The starting design was a 94-residue minibinder that lay with its fifth strand paired to a strand of the target, a polyamine ABC transporter ATP-binding protein from the Pseudomonas syringae group. All structures and binding outcomes described here came from prediction rather than measurement.

Target sequence: MFAAGFIGNYNLLEAEDATRLMQRPITSRIAIRPESIQLSLTGELEGEVRSHSLLGNVIRYRIQARGVELVVDVLNRSADDLHPDGRRVTLNIEPSALCALN

Starting binder sequence: HDIVLDGNTLTYHEEYVEDGVDYVVDLTGTLSDDRKSLNMVFTINGQEFEAFIRGNAGSESARELAEEMAAELEKISPRLAEIFRRAFELLRNN

This is the structural model for those sequences.
Amino acid sequence: MFAAGFIGNYNLLEAEDATRLMQRPITSRIAIRPESIQLSLTGELEGEVRSHSLLGNVIRYRIQARGVELVVDVLNRSADDLHPDGRRVTLNIEPSALCALN
Amino acid sequence: HDIVLDGNTLTYHEEYVEDGVDYVVDLTGTLSDDRKSLNMVFTINGQEFEAFIRGNAGSESARELAEEMAAELEKISPRLAEIFRRAFELLRNN
């Protein structure tokens, strides 16, 4: 029996883009799941919402941050939680969310 | 049945029996015009799930991610993994 959600959704970054995004040396290609990127009230990683899609209980954002375009999936809790296109937001990506690829 | 590729959109439908289990499979895939978003949606016996890559779909890293996705599908049915691999290659090379 197949368990839903096991196929996978990823942001795929070359090492140079990952280094610029995270502002630390990264020497490999990186995969980051859209749901592992958090919208935060504080921090230094700023981005701009380019667009969004409503996918049932998830809002899928396309966000530009430090020259990198990312897909970010956030739980849709209420209409007041939507960040409109053009909104500046702060992102948080824990180091553990980065999956190094060869 | 053969996978149908029309522009940057791919479709497939198959019904088969494996290990006594009936499968009804639909697949829709798209590659964005800039070739940096590849999306595939399987419907297996009425249940939908997504496989999605944002980034260079032509890269070796994208192939590695696709193999991880195929491995998950193989746990259900080797036929699904085969369909996914064929669709992924057709779509990314279009």

Binder Phe52 and Arg54 formed backbone hydrogen bonds with target Gly8, Tyr10 and Leu12, while binder Glu50 and Arg54 made salt bridges to target Arg60 and Glu69, respectively. The binder's first helix, including Leu65 and Met69, covered a largely hydrophobic target surface around Ile7, Tyr10 and Leu12. Below, residues are the binder's unless assigned to the target.

In round 1, p.Gln47Phe was predicted to be strongly detrimental to binding relative to the starting design. Gln47, on the fifth strand, had only grazed target Phe2 and Ala4. The variant could not be placed reliably, a loss those marginal contacts did not explain.

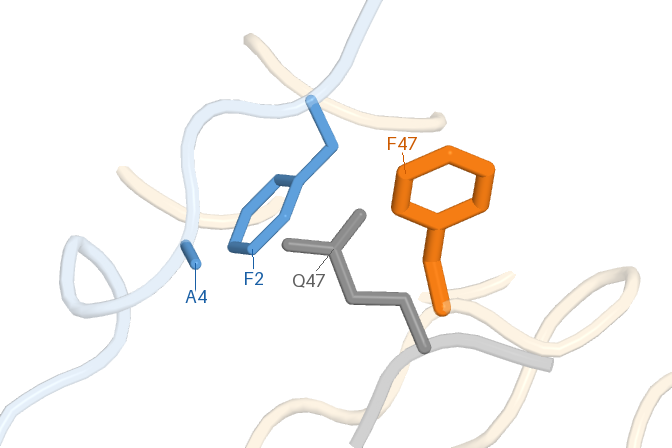
p.Gln47Phe overlaid on the starting pose near target Phe2 and Ala4, with the old side chain gray, the new one orange and target residues blue. Only one of the repeated predictions is pictured each time, with dashes for its possible hydrogen bonds; the discussion ignores those that don't recur across predictions.

In round 2, the p.Glu50Lys variant was expected to bind much more tightly than the starting design, and became the current lead. Glu50's salt bridge to target Arg60 and hydrogen bond to target Asn9 gave way to backbone hydrogen bonds with target Gly5 and Ile7 and contact with target Phe6. Longer strand pairing apparently outweighed the lost charge pair.

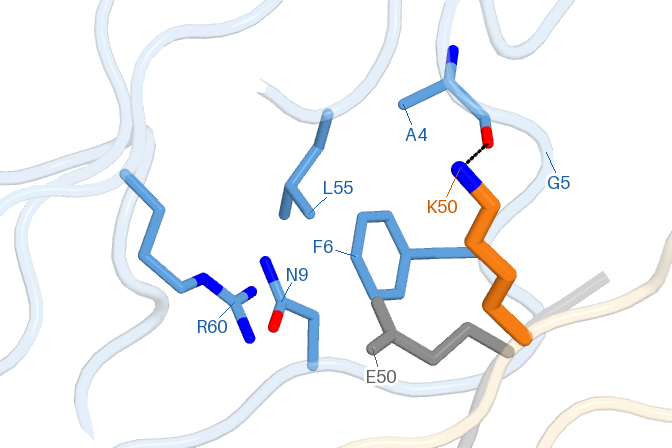
p.Glu50Lys with target Gly5, Phe6, Asn9 and Arg60.

In round 3, the modeled complex suggested that p.Glu48Asp left binding essentially unchanged, and the lead was retained. Both acidic side chains left this strand position only brushing target Gly5, so shortening it probably mattered little, although Ala51 lost contact with target Ile7.

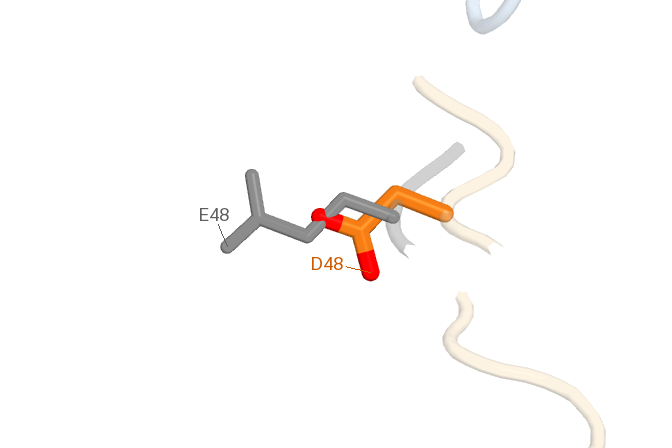
p.Glu48Asp, with no target residue near enough to be drawn.

Round 4 introduced p.Ala62Trp, which lowered predicted affinity relative to the current lead. On the helix, tryptophan rested against target Leu12, which alanine had scarcely reached, but Ser61 lost contact with target Leu101. The bulky ring may have disturbed the seating of the helix.

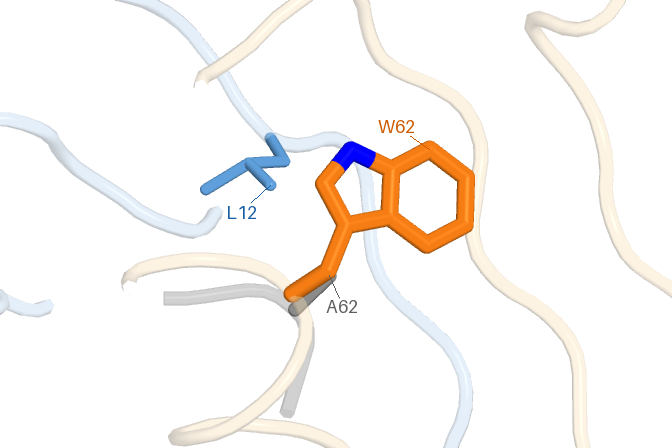
p.Ala62Trp beside target Leu12.

In round 5, p.Leu65Phe appeared highly detrimental to predicted binding. Leu65 had nestled among target Tyr10, Ala31 and Leu101, whereas the variant had no dependable bound arrangement. This hydrophobic site may suit a branched aliphatic side chain better than a larger, flat ring.

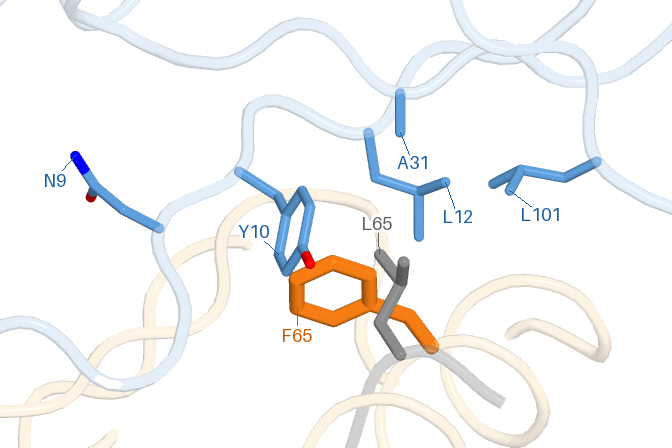
p.Leu65Phe overlaid on the lead's pose among target Tyr10, Leu12, Ala31 and Leu101.

Swapped into the current lead in round 6, p.Phe49Tyr boosted predicted binding and was carried forward. Both rings lay against target Ile7 from the fifth strand. The added hydroxyl had no identified partner, leaving the gain unexplained.

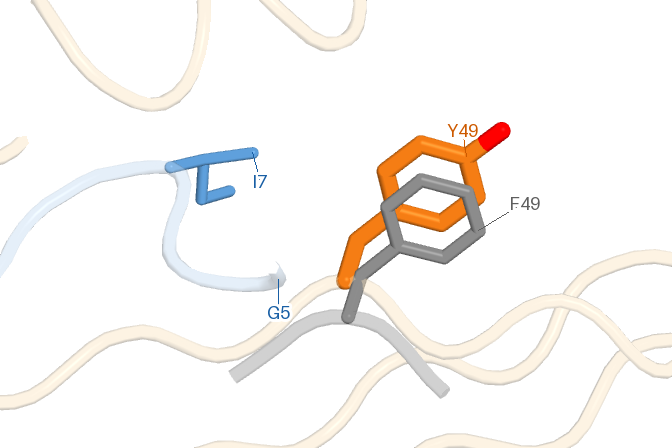
p.Phe49Tyr with target Gly5 and Ile7.

In round 7, p.Phe52Val was likely, by prediction, to be very detrimental relative to the current lead. Phe52 had paired with the backbone of target Gly8 and Tyr10 while its ring lay against target Arg60 and Val71. The variant yielded no credible complex; valine favors strands but was presumably too short to replace the ring.

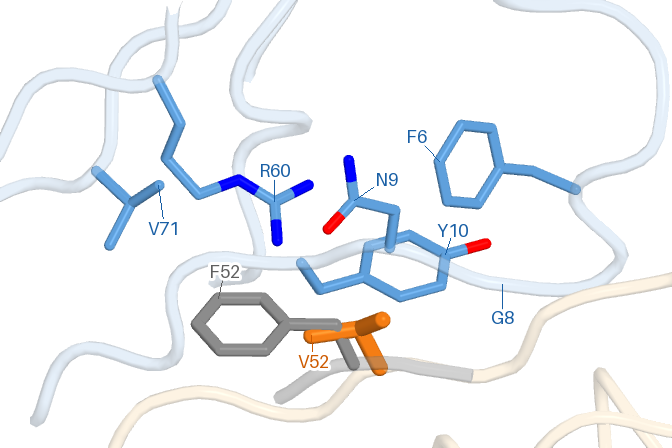
p.Phe52Val with target Gly8, Tyr10, Arg60 and Val71.

In round 8, the p.Glu60Gln variant was expected to bind less tightly than the current lead. Neither residue at this helix position touched the target consistently; elsewhere, Phe42 gained contact with target Ile7 and Glu72 lost it. The negative charge may have helped at a distance, perhaps through nearby target Arg29.

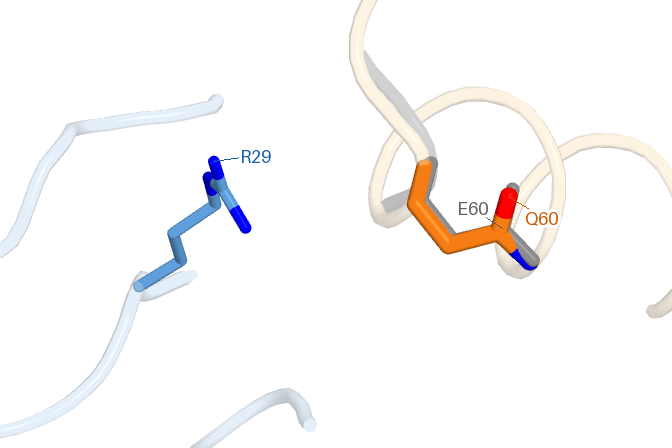
p.Glu60Gln near target Arg29.

In round 9, modeling suggested that p.Gly55Asp loosened binding. This loop position skimmed target Leu12 before and after. Asn56 gained backbone pairing with that residue, but Leu65 and Glu72 lost their contacts with target Leu101 and Ile7, respectively. Glycine's flexibility may have let strand and helix engage together.

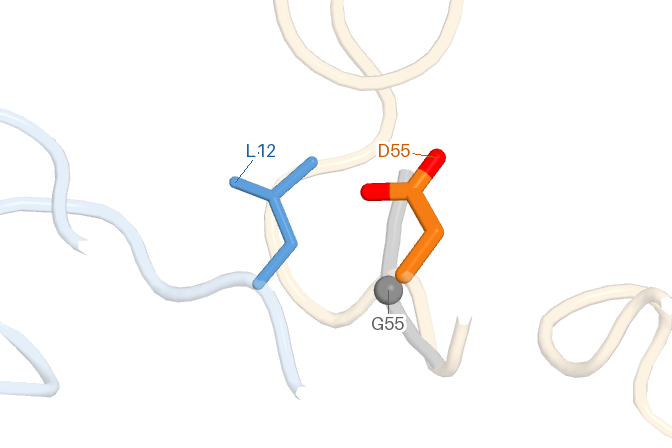
p.Gly55Asp beside target Leu12.

Round 10 combined p.Ser59Thr, p.Glu64Tyr and p.Leu65Phe, which sharply lowered predicted affinity. Loop residue 59 lost its faint contact with target Leu12, Tyr64 reached target Leu101, and Phe65 this time lay among target Tyr10, Leu12, Ala31 and Leu101. However, Met69 left target Tyr10, and Arg54 approached the like-charged target Arg62. The loss was consistent with p.Leu65Phe alone, although the other substitutions may have contributed.

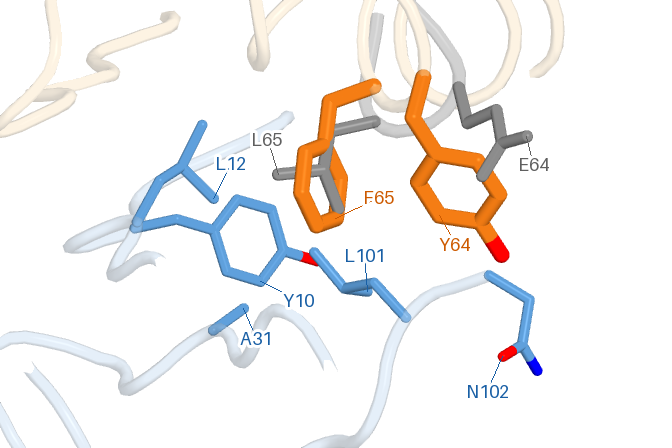
p.Leu65Phe and p.Glu64Tyr with target Tyr10, Leu12, Leu101 and Asn102.

In round 11, p.Phe52Asp appeared severely detrimental to binding in the model. Aspartate preserved the backbone pairing, touched target Phe6 and formed a salt bridge with target Arg60, but gave up contact with target Val71. As with valine, the missing ring was the probable cause, and a charge pair did not compensate.

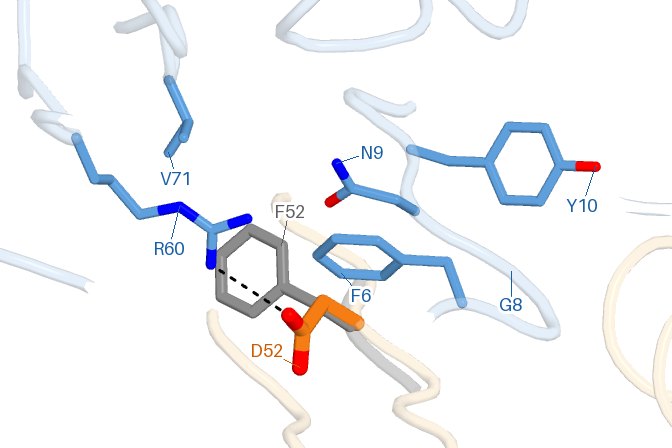
p.Phe52Asp with target Phe6, Arg60 and Val71.

Introduced together in round 12, p.Lys50Thr, p.Arg54Ser and p.Met69Leu greatly impaired predicted binding. Lys50 had contacted target Gly5 and Phe6, Arg54 target Glu69 and Val71, and Met69 target Ile7, Gly8 and Tyr10. No trustworthy complex emerged. Shorter side chains may have undermined both strand and helix, but their effects could not be separated.

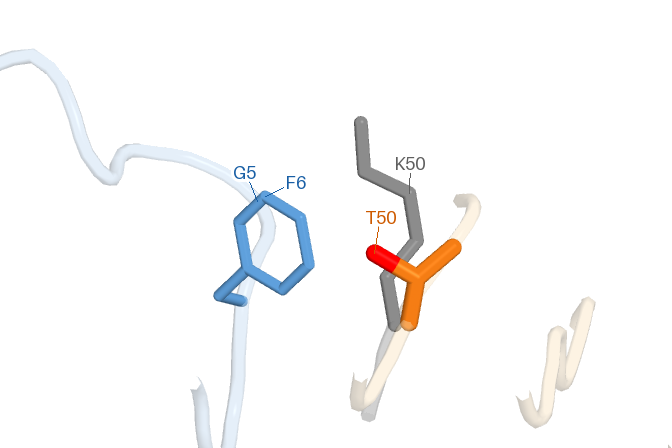
p.Lys50Thr overlaid on the lead's pose beside target Gly5 and Phe6.

In round 13, p.Glu60Lys was predicted to be strongly detrimental relative to the current lead. Although Glu60 had no stable target contact, the variant could not be positioned with confidence. Reversing the charge cost more than neutralizing it had, which supported an electrostatic role without establishing one.

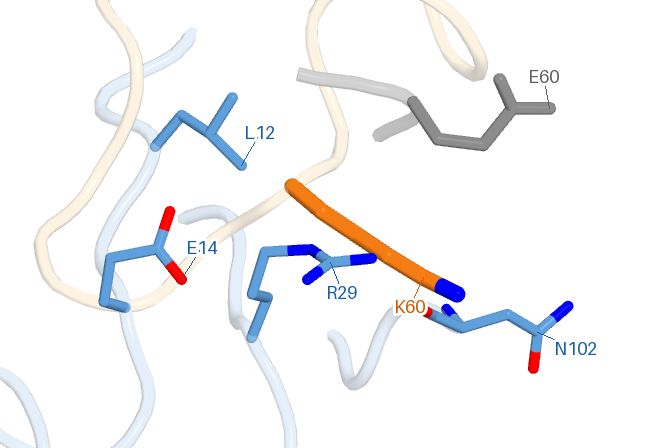
p.Glu60Lys overlaid on the lead's pose near target Glu14, Arg29 and Asn102.

In round 14, the variant carrying p.Lys50Asp, p.Phe52Asp and p.Leu73Ala was expected to bind far less tightly than the current lead. It replaced two strand-pairing residues and trimmed a helix contact with target Ile7, and no reliable complex resulted. p.Phe52Asp had been damaging alone and might have sufficed.

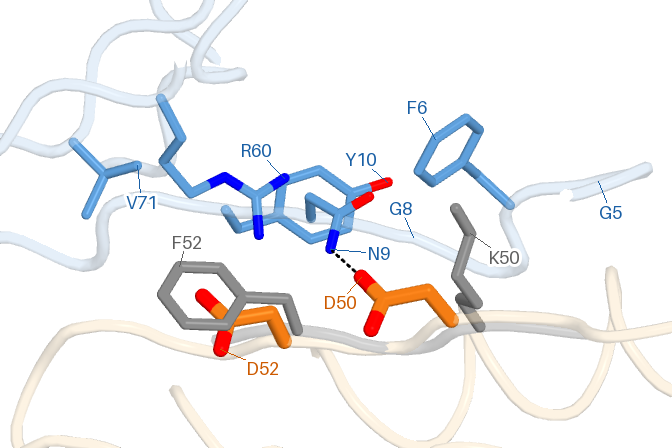
p.Lys50Asp and p.Phe52Asp with target Gly5, Phe6, Arg60 and Val71.

In round 15, the modeled complex suggested that p.Gln47Lys, p.Ala51Leu and p.Arg54Tyr together tightened binding, and this variant became the current lead. Previously disengaged position 47 now met target Ala4 and Gly5, and position 51 shifted from target Ile7 to Tyr10. Tyr54 kept the backbone pairing, exchanged the salt bridge with target Glu69 for a hydrogen bond, and lay against target Arg62 and Val71. Glu48 gained backbone bonds to target Ala3 and Gly5, while Tyr49 and Lys50 lost some earlier contacts. Extended pairing and fuller packing plausibly helped, but no substitution could be credited individually.

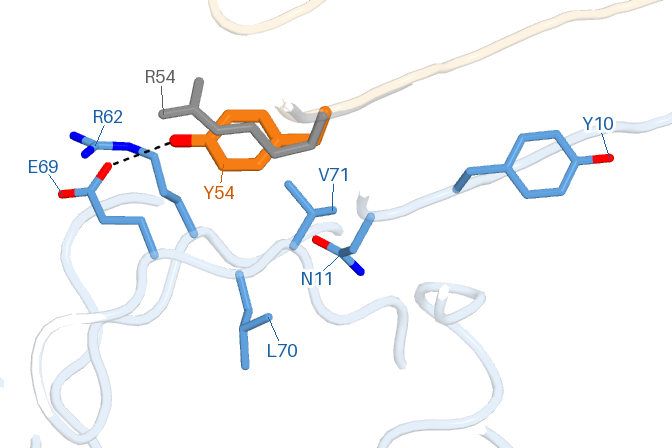
p.Arg54Tyr with target Tyr10, Arg62, Glu69 and Val71.

Round 16 introduced p.Phe52Met, which lowered predicted affinity, and the lead was retained. Methionine kept the backbone bonds and contact with target Asn9 but lost target Arg60 and Val71, while Tyr54 lost its packing against target Arg62 and Glu69. A long hydrophobic chain seemed only a partial substitute for the ring.

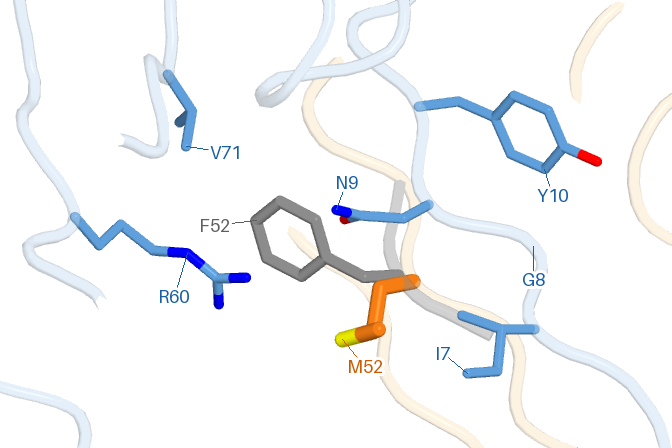
p.Phe52Met with target Asn9, Arg60 and Val71.

The best design was therefore that of round 15, carrying p.Gln47Lys, p.Phe49Tyr, p.Glu50Lys, p.Ala51Leu and p.Arg54Tyr. Its interface was confidently modeled, and its predicted binding far exceeded that of the starting design.

Final binder sequence: HDIVLDGNTLTYHEEYVEDGVDYVVDLTGTLSDDRKSLNMVFTINGKEYKLFIYGNAGSESARELAEEMAAELEKISPRLAEIFRRAFELLRNN

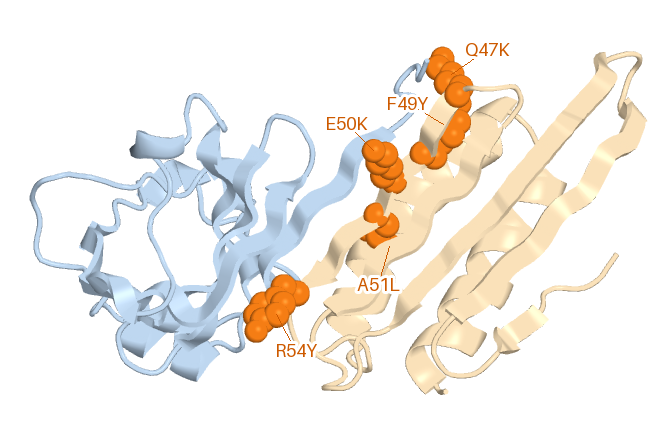
The final complex, with the target pale blue, the binder pale orange and side chains differing from the start as orange spheres.

Overall, the predictions favored a long strand pairing, in which binder residues 48, 50, 52 and 54 bonded to the target backbone between Ala3 and Leu12. They preferred lysine at 50, tyrosine at 49 and phenylalanine at 52, the last covering target Arg60 and Val71. Lys47, Leu51 and Tyr54 were favored as a set. Along the helix, they favored leucine at 65 against target Tyr10, Leu12, Ala31 and Leu101, a small residue at 62 and an acidic one at 60, with glycine at 55 in the preceding loop. They disfavored aromatic bulk at 47, 62 and 65, removal or reversal of the charge at 60, and trading the ring at 52 for a smaller side chain, even one that formed a salt bridge.